Scientist: How does a small helical binder hold on to a surface rich in methionine? Those side chains are greasy and flexible, and here they lie among glutamates and glutamines, which favor polar partners. The target is a DUF4878 domain-containing protein from the FCB group of bacteria, and the binder has 65 residues.

Target sequence: MKILVSASLLVLTGLPMAESPDEAFEALINAFYDGDAIVVESHLSSGSLEMIDMMLVMVRMGPDQAAAELSEGLQIPLTGQELMNWTATDFIDAMINSPGIRDELPPREDIVVSGCDVQGGTGVVYLEVQDYSEAFPVSMVLEGDGWKLSQELIQSEL

Starting binder: SELREKVKEAKEELEDMKERLEDFLDEDKYSGLPEKLRRKVRFFRSLYRRLFDNFIKELEDYLAQ

The predicted pose of the binder on its target:
Amino acid sequence: MKILVSASLLVLTGLPMAESPDEAFEALINAFYDGDAIVVESHLSSGSLEMIDMMLVMVRMGPDQAAAELSEGLQIPLTGQELMNWTATDFIDAMINSPGIRDELPPREDIVVSGCDVQGGTGVVYLEVQDYSEAFPVSMVLEGDGWKLSQELIQSEL
Amino acid sequence: SELREKVKEAKEELEDMKERLEDFLDEDKYSGLPEKLRRKVRFFRSLYRRLFDNFIKELEDYLAQ
């Protein structure tokens, strides 16, 4: 009894451990490279998830054409019927795990989070990619339980 | 007619969705990424543009009758 209550209290006290936007992005990029669609999805903002839902709506309006083109672009066999049944998680899984995407990724170690800027509930995470001269800014927003990747992915002007 | 008004509303919705997705899939927003990844952004933008244009054209043809 006392041990279970104590373990529950420790879990509850662990919930307010806020991550910074750069820590959240590290978790996101590691999940991306690990092919973990569920963890990737959990780091997307509501606006980003809305964009994915819109992409799925359009795929379902032209599923055979979309299947032909996505099969080529992702280098996996897809049918219109499969696309009609995709969830957001299925879409994310295909985007992060297909050969057409994986073969184009730089090595994980070439991507370094070099810093971040936070202003209230918004933030920018700076990435350095080996052999590229300038940092790449990635937009993050604070939502619910943490920092999420924004649908405004690159916020170049403020 | 009521049907014609609903088709006009659907067309406006599709045009708004197209704009939002094209803005999201603008490769200039990914200028710091490797060219091979930016080519994938261009690929998805072209795919969705064709999907939207095909459906929008069908609605435009209906409205032109």
């Amino acid at each position: 009894m006392k041990i279970l209550v104590s373990a529950s209290l420790l879990v509850l006290t662990g919930l307010p451990m806020a991550e910074s936007p750069d820590e959240a992005f590290e978790a996101l990029i590691n999940a991306f490279y690990d092919g973990d669609a569920i963890v990737v999805e959990s780091h997307l903002s509501s606006g980003s998830l809305e964009m994915i839902d819109m992409m799925l709506v359009m795929v379902r309006m032209g599923p055979d054409q979309a299947a032909a083109e996505l099969s080529e672009g992702l280098q996996i066999p897809l049918t219109g019927q499969e696309l009609m049944n995709w969830t957001a998680t299925d879409f994310i899984d295909a985007m992060i795990n297909s050969p057409g995407i994986r073969d184009e990724l730089p090595p994980r170690e070439d991507i370094v989070v070099s810093g971040c800027d936070v202003q209230g509930g918004t933030g920018v995470v700076y990435l350095e990619v080996q052999d590229y001269s300038e940092a790449f800014p990635v937009s993050m927003v604070l939502e619910g339980d943490g920092w999420k990747l924004s649908q405004e992915l690159i916020q170049s002007e403020l | 007619s009521e049907l014609r008004e609903k088709v006009k509303e659907a067309k406006e919705e599709l045009e708004d969705m197209k704009e939002r997705l094209e803005d999201f899939l603008d490769e200039d927003k990914y200028s710091g990424l490797p060219e091979k990844l930016r080519r994938k952004v261009r690929f998805f933008r072209s795919l969705y543009r064709r999907l939207f244009d095909n459906f929008i054209k069908e609605l435009e043809d209906y409205l032109a009758q």

Colleague: It has to cover nonpolar surface without burying polar groups that lack partners. Its first helix lies against target M51, M54 and M55, a loop reaches target F136 and L153, and its second helix runs past target E104, E69 and M58. All structures and changes in binding here come from computation, not experiment. Each design is compared with the parent, the best one so far.

Scientist: What happens with L33Y and F55Q?

Colleague: That design ranks lower. In the binder's loop, Y33 keeps leucine's contact with target F136 and adds packing and a backbone hydrogen bond with target P137. On helix 2, Q55 touches target M61 as phenylalanine does. But binder K36 and L37 lose target E104, and binder K40 loses its bond to target G73. The larger ring may shift that end of the helix, though the substitutions can't be separated.

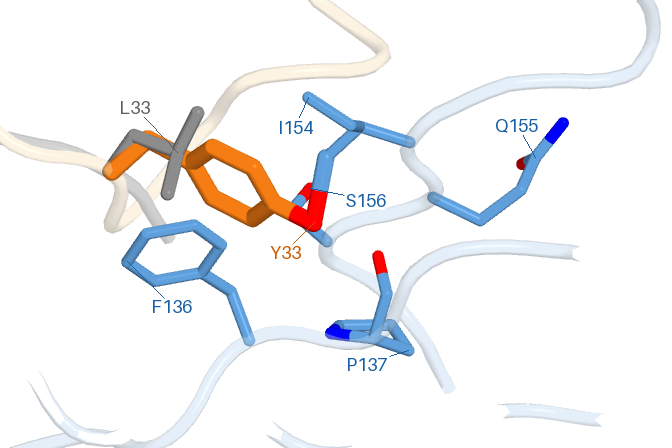
L33Y near target F136 and P137, with the old binder laid onto the new pose, the old side chain gray, the new one orange and target residues blue. Each close-up shows one of several predicted models, with close polar atoms joined by dashes; only those that persist from model to model count as bonds in the text.

Scientist: And F55Q together with K40N and Y48F?

Colleague: By the model, this one is more likely to bind, and it becomes the parent. All three are on helix 2. N40 gives up lysine's backbone hydrogen bonds to target G73 and G100 and its contact with E104, keeping I101. F48 loses tyrosine's bond to the target M55 backbone but still packs against M55, M58 and V59, nonpolar surroundings that plausibly suit a plain ring. Q55 stays on target M61. Elsewhere, binder F24, P34 and E35 gain contacts with target Q151, V129 and Y132, respectively. The credit belongs to the set.

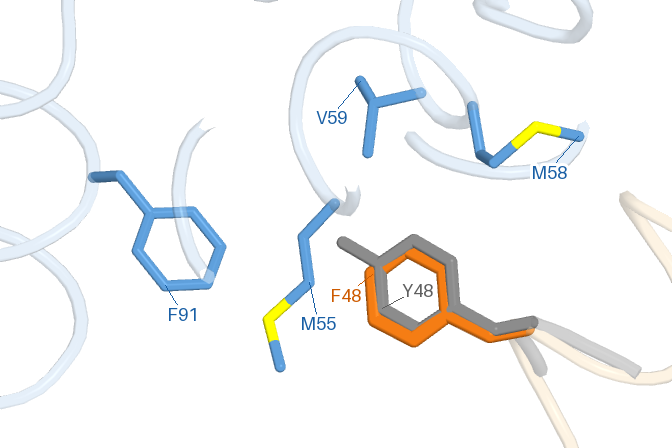
Y48F beside target M55, M58 and V59.

Scientist: How does L14Q fare on helix 1?

Colleague: It ranks lower. The parent's leucine rests on target M58 and M61, while glutamine keeps only M61. An amide is probably a poorer partner for two methionines than a branched hydrocarbon is.

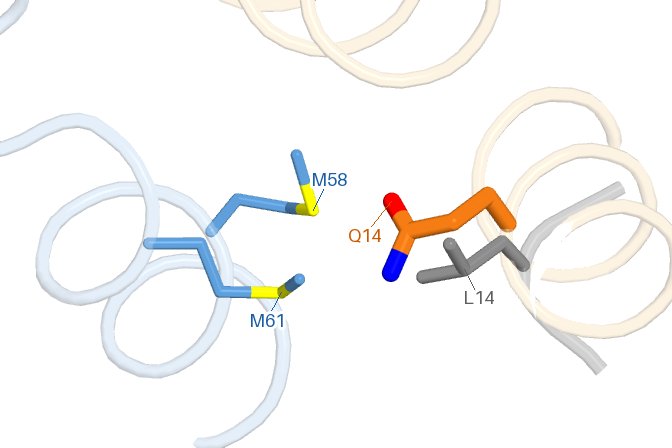
L14Q with target M58 and M61.

Scientist: What about Y30N, in the loop?

Colleague: The model finds it far less likely to bind. Tyrosine lies against target L153, whereas asparagine only grazes L153 and I154. Binder E35 also loses its backbone bond to target Y132, and binder L51 leaves target G62. The ring's broad surface seems to help seat the binder beyond the loop itself.

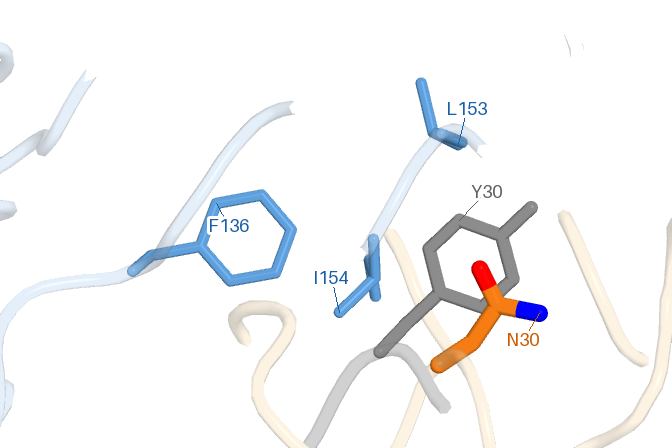
Y30N near target F136, L153 and I154.

Scientist: Suppose the loop carries L33A.

Colleague: The design falls below the parent. Leucine packs against target F136, which alanine scarcely reaches. Binder P34, E35 and N40 also lose their contacts with target V129, Y132 and I101, so leucine's bulk may position its neighbors.

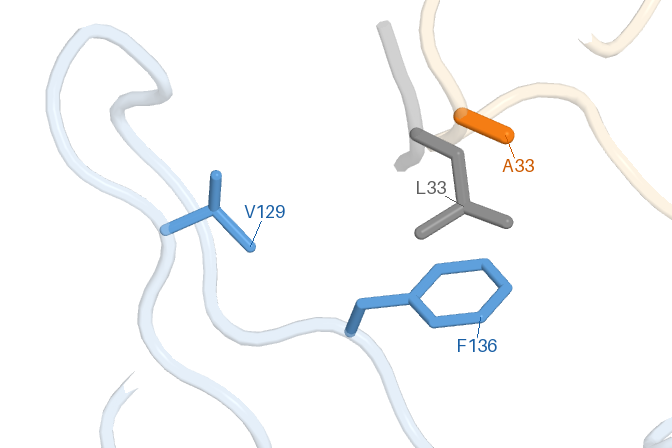
L33A with target V129 and F136.

Scientist: And two aromatics there, K29F and L33Y?

Colleague: They rank lower. The parent's K29 packs on target L153, but F29 merely brushes I154. Y33 hydrogen bonds to the target P137 backbone and gives up the packing on F136. Neither ring appears to replace the contact it removes, though either could be responsible.

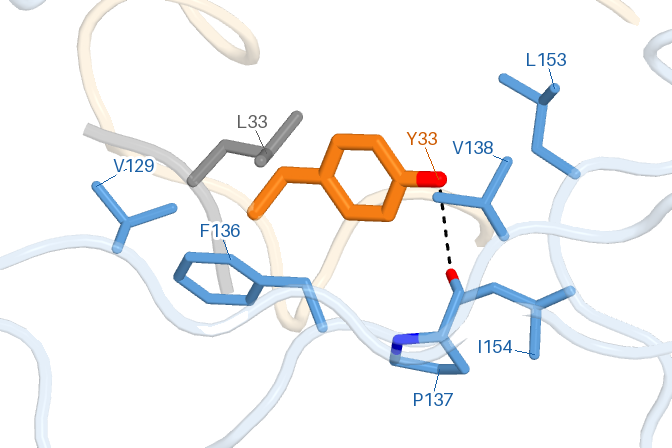
L33Y among target V129, F136, P137 and L153.

Scientist: What comes of L14K, S31D and F48I?

Colleague: Binding is less likely, by the model. K14 keeps target M61 but loses M58, as glutamine does. Position 31 in the loop has no lasting contact as serine or aspartate. I48 touches only target M58, where phenylalanine also covers M55 and V59. Binder F24, L47 and F52 pick up contacts, but these apparently don't make up for thinner coverage of the methionines.

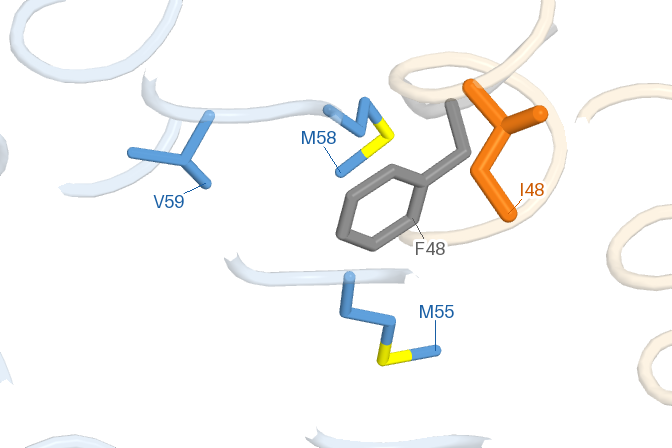
F48I beside target M55, M58 and V59.

Scientist: Does reversing a charge with E35R matter?

Colleague: The ranking is about the same, and the parent stays. This residue, at the start of helix 2, bonds to target Y132 through its own backbone. Arginine does that just as glutamate does, which may explain the indifference.

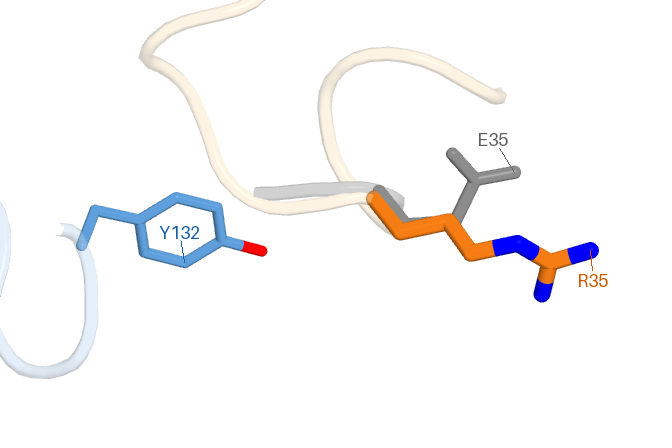
E35R next to target Y132.

Scientist: How about R39F with R50K, both on helix 2?

Colleague: The pair ranks lower. R39 only skims target E104, and F39 finds no steady partner. K50 preserves arginine's salt bridge to target E69. Farther away, binder P34, E35 and N40 lose target V129, Y132 and I101. Removing a positive charge near a glutamate could contribute, but neither substitution is isolated.

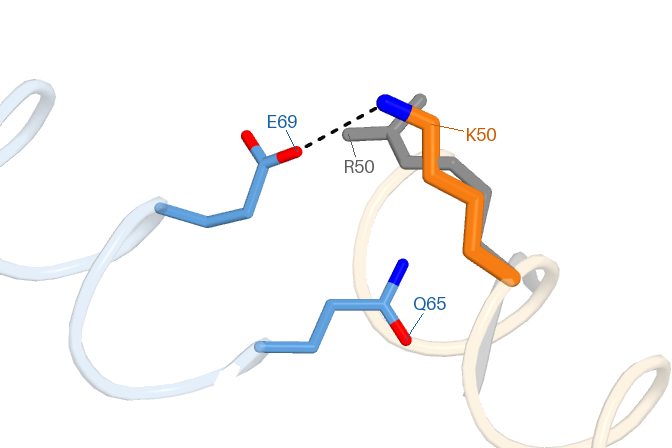
R50K with target Q65 and E69.

Scientist: What do L21E and L47I do?

Colleague: The design ranks far lower, and the model can't place it on the target with confidence. In the parent, L21 on helix 1 packs against target M54 and M55, and L47 on helix 2 against target E69 and L70. A carboxylate among methionines is a likely liability, and isoleucine's branching near the backbone could alter the fit. Without a reliable pose, both remain inferences.

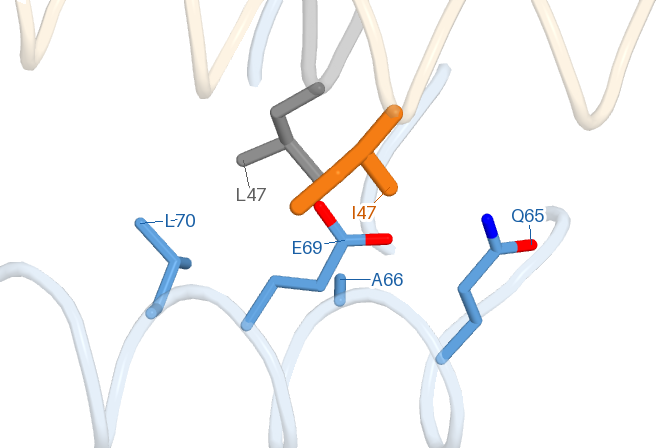
L47I near target E69 and L70, with the variant laid onto the earlier design's pose.

Scientist: And R39F paired with F52Y?

Colleague: That is less likely to bind, according to the model. F39 again lacks a steady contact in place of arginine's faint one with target E104. Y52, on helix 2, keeps phenylalanine's contact with target M58. Binder L21 gains M58, but binder L51 loses it, and binder F48 loses target V59. The hydroxyl may disturb this cluster, although R39F could also be the cause.

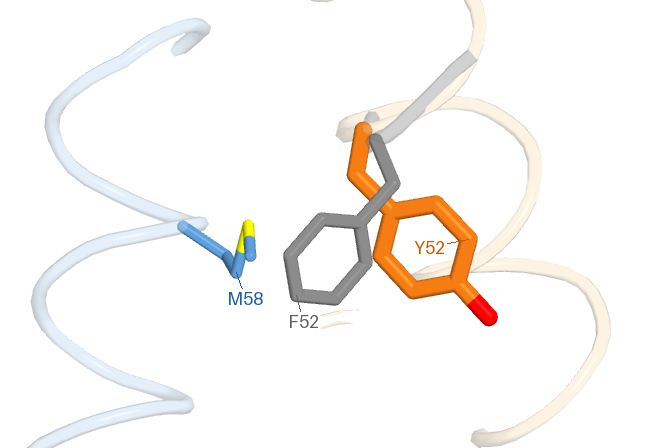
F52Y against target M58.

Scientist: What about two tyrosines, L21Y and N40Y?

Colleague: They rank below the parent. Y21 keeps leucine's packing on target M54 and M55, adds M51, and bonds to the backbones of M51 and M55. Y40 extends from target I101 to G100 and E104, with backbone bonds to G73 and G100. Yet binder L14, P34 and E35 lose target M61, V129 and Y132, and binder D23 comes close to the like-charged target E152. Local gains seem to cost fit elsewhere.

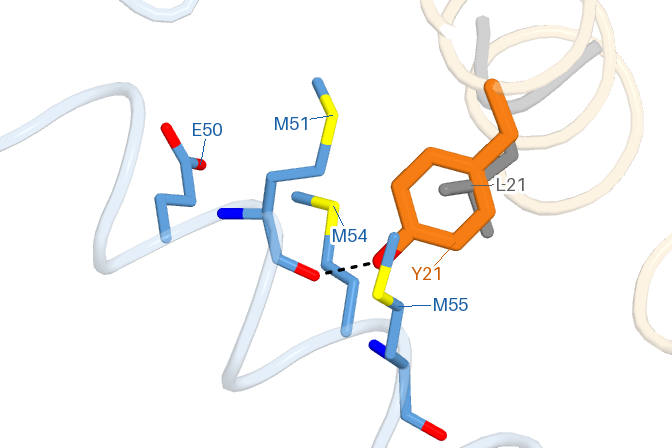
L21Y among target E50, M51, M54 and M55.

Scientist: How does K36S do, early in helix 2?

Colleague: It ranks higher and is carried forward into the new parent. Lysine packs against target E104 without a salt bridge. Serine keeps that contact and adds a hydrogen bond to the E104 backbone, while binder N40 loses target I101. A short hydroxyl side chain can plausibly make this close bond with little loss of flexibility.

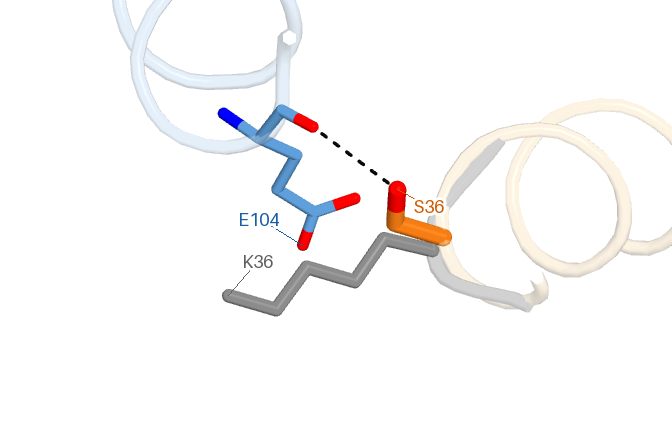
K36S beside target E104.

Scientist: What does F24Q do on helix 1?

Colleague: It makes binding far less likely, by the model. Phenylalanine spans target M51, M55 and Q151, while glutamine holds only M51. Binder L21 gains a contact with M51, but that seems a poor replacement for a ring joining the target's helix and loop.

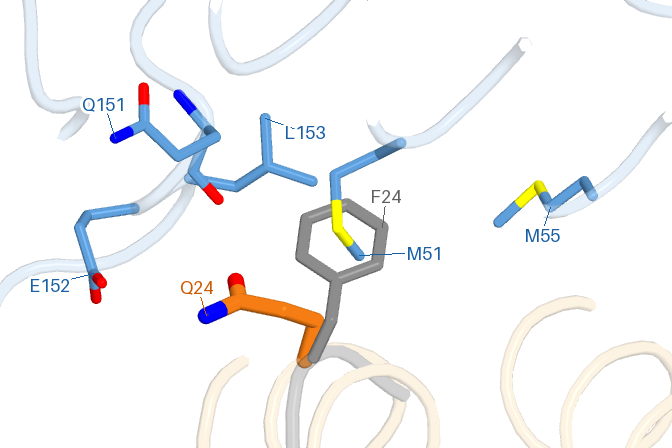
F24Q near target M51, M55 and Q151.

Scientist: And F24Y, which keeps the ring?

Colleague: It ranks lower, though by less than F24Q. Tyrosine retains target M51, M55 and Q151 and adds L153, so the contacts don't explain the drop. Perhaps the hydroxyl sheds water without finding a partner.

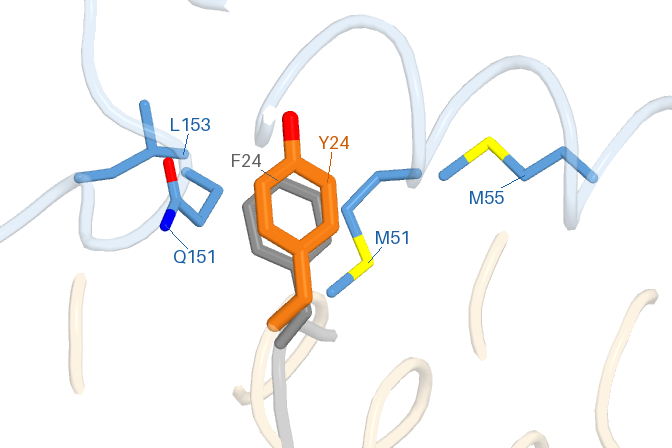
F24Y with target M51, M55, Q151 and L153.

Scientist: What happens with E35M, R50K and L51N?

Colleague: The ranking drops sharply. M35 makes a backbone bond to target Y132, which this parent's glutamate only grazes. K50, however, hardly reaches target E69, so the salt bridge goes. Binder L51 packs against target M58, Q65 and A66, and asparagine makes only glancing contact there. Binder F48 also loses target V59, and binder N54 its bond to target Q65. Since K50 can keep the bridge in another design, I suspect L51N loosens this stretch of helix 2, but it isn't isolated.

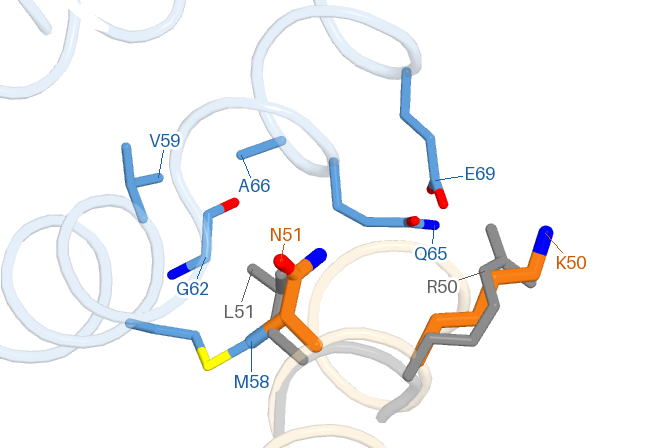
L51N and R50K near target M58, Q65, A66 and E69.

Scientist: And L21N, L33M and L37V?

Colleague: That design ranks far lower, with no trustworthy pose. The parent's L21 covers target M54 and M55, L33 meets target F136, and L37 on helix 2 just brushes target L105. A polar residue at 21 is a plausible cause, as with L21E, but the other substitutions may contribute.

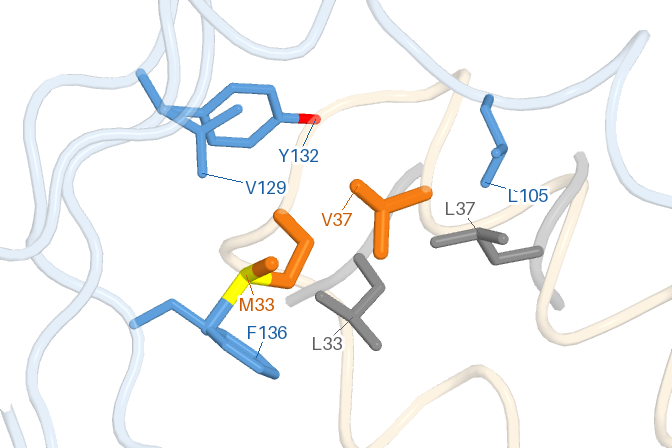
L33M and L37V near target L105, V129, Y132 and F136.

Scientist: What about E22M with L37I?

Colleague: The model rates this more likely to bind, so it becomes the parent. Position 22 on helix 1 has no steady target contact as glutamate or methionine, and I37 loses even leucine's light touch on target L105. The contacts don't account for the gain. An effect within the binder is possible.

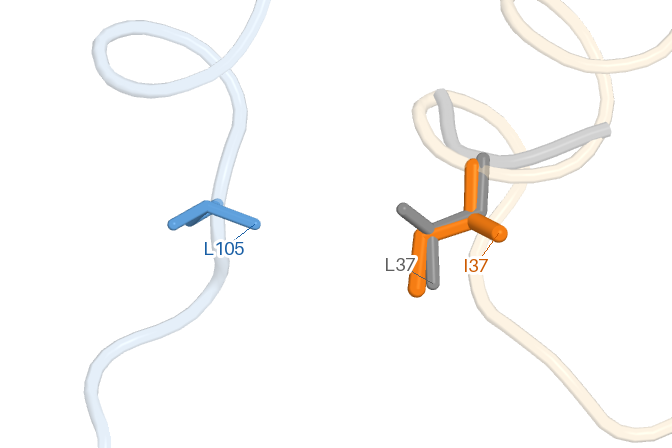
L37I near target L105.

Scientist: Which design is best overall?

Colleague: That one, combining E22M, K36S, L37I, K40N, Y48F and F55Q. It ranks far above the start, and its predicted interface is confident.

Final binder: SELREKVKEAKEELEDMKERLMDFLDEDKYSGLPESIRRNVRFFRSLFRRLFDNQIKELEDYLAQ

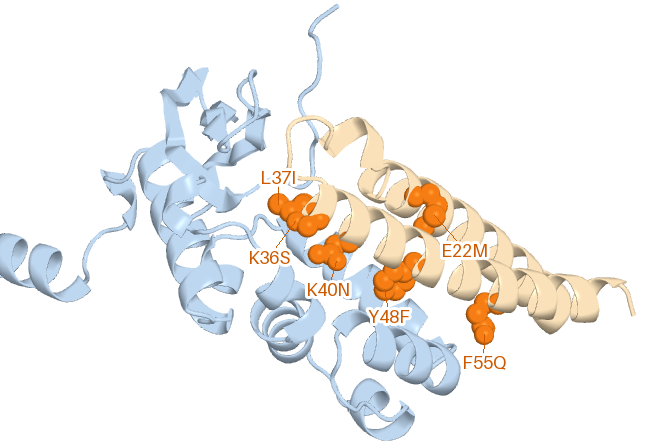
The final complex, with the target pale blue, the binder pale orange and side chains that differ from the start as orange spheres.

Scientist: So what does this target want from a binder?

Colleague: The predictions favor nonpolar coverage of target M54, M55, M58 and M61, supplied by binder L14, M17, L21, F48, L51 and F52. Binder F43, F44 and L47 extend it toward target L70 and M95. Phenylalanine is preferred at binder 24, beside target Q151. The loop does best with a ring at 30 against target L153 and leucine at 33 against target F136.

Around that core, the best design uses polar partners: binder R20, R39 and R50 form salt bridges with target E50, E104 and E69, respectively. Binder N54 bonds to target Q65, and binder S36 and Q55 to the backbones of target E104 and M61. Of these, only S36 shows a gain on its own.

The predictions argue against polar replacements at binder 14 and 24, and probably at 21 and 51, and against shrinking 30 or 33. They also caution against extra bulk or hydroxyls at positions already packed, since an added hydrogen bond can come with a poorer fit elsewhere.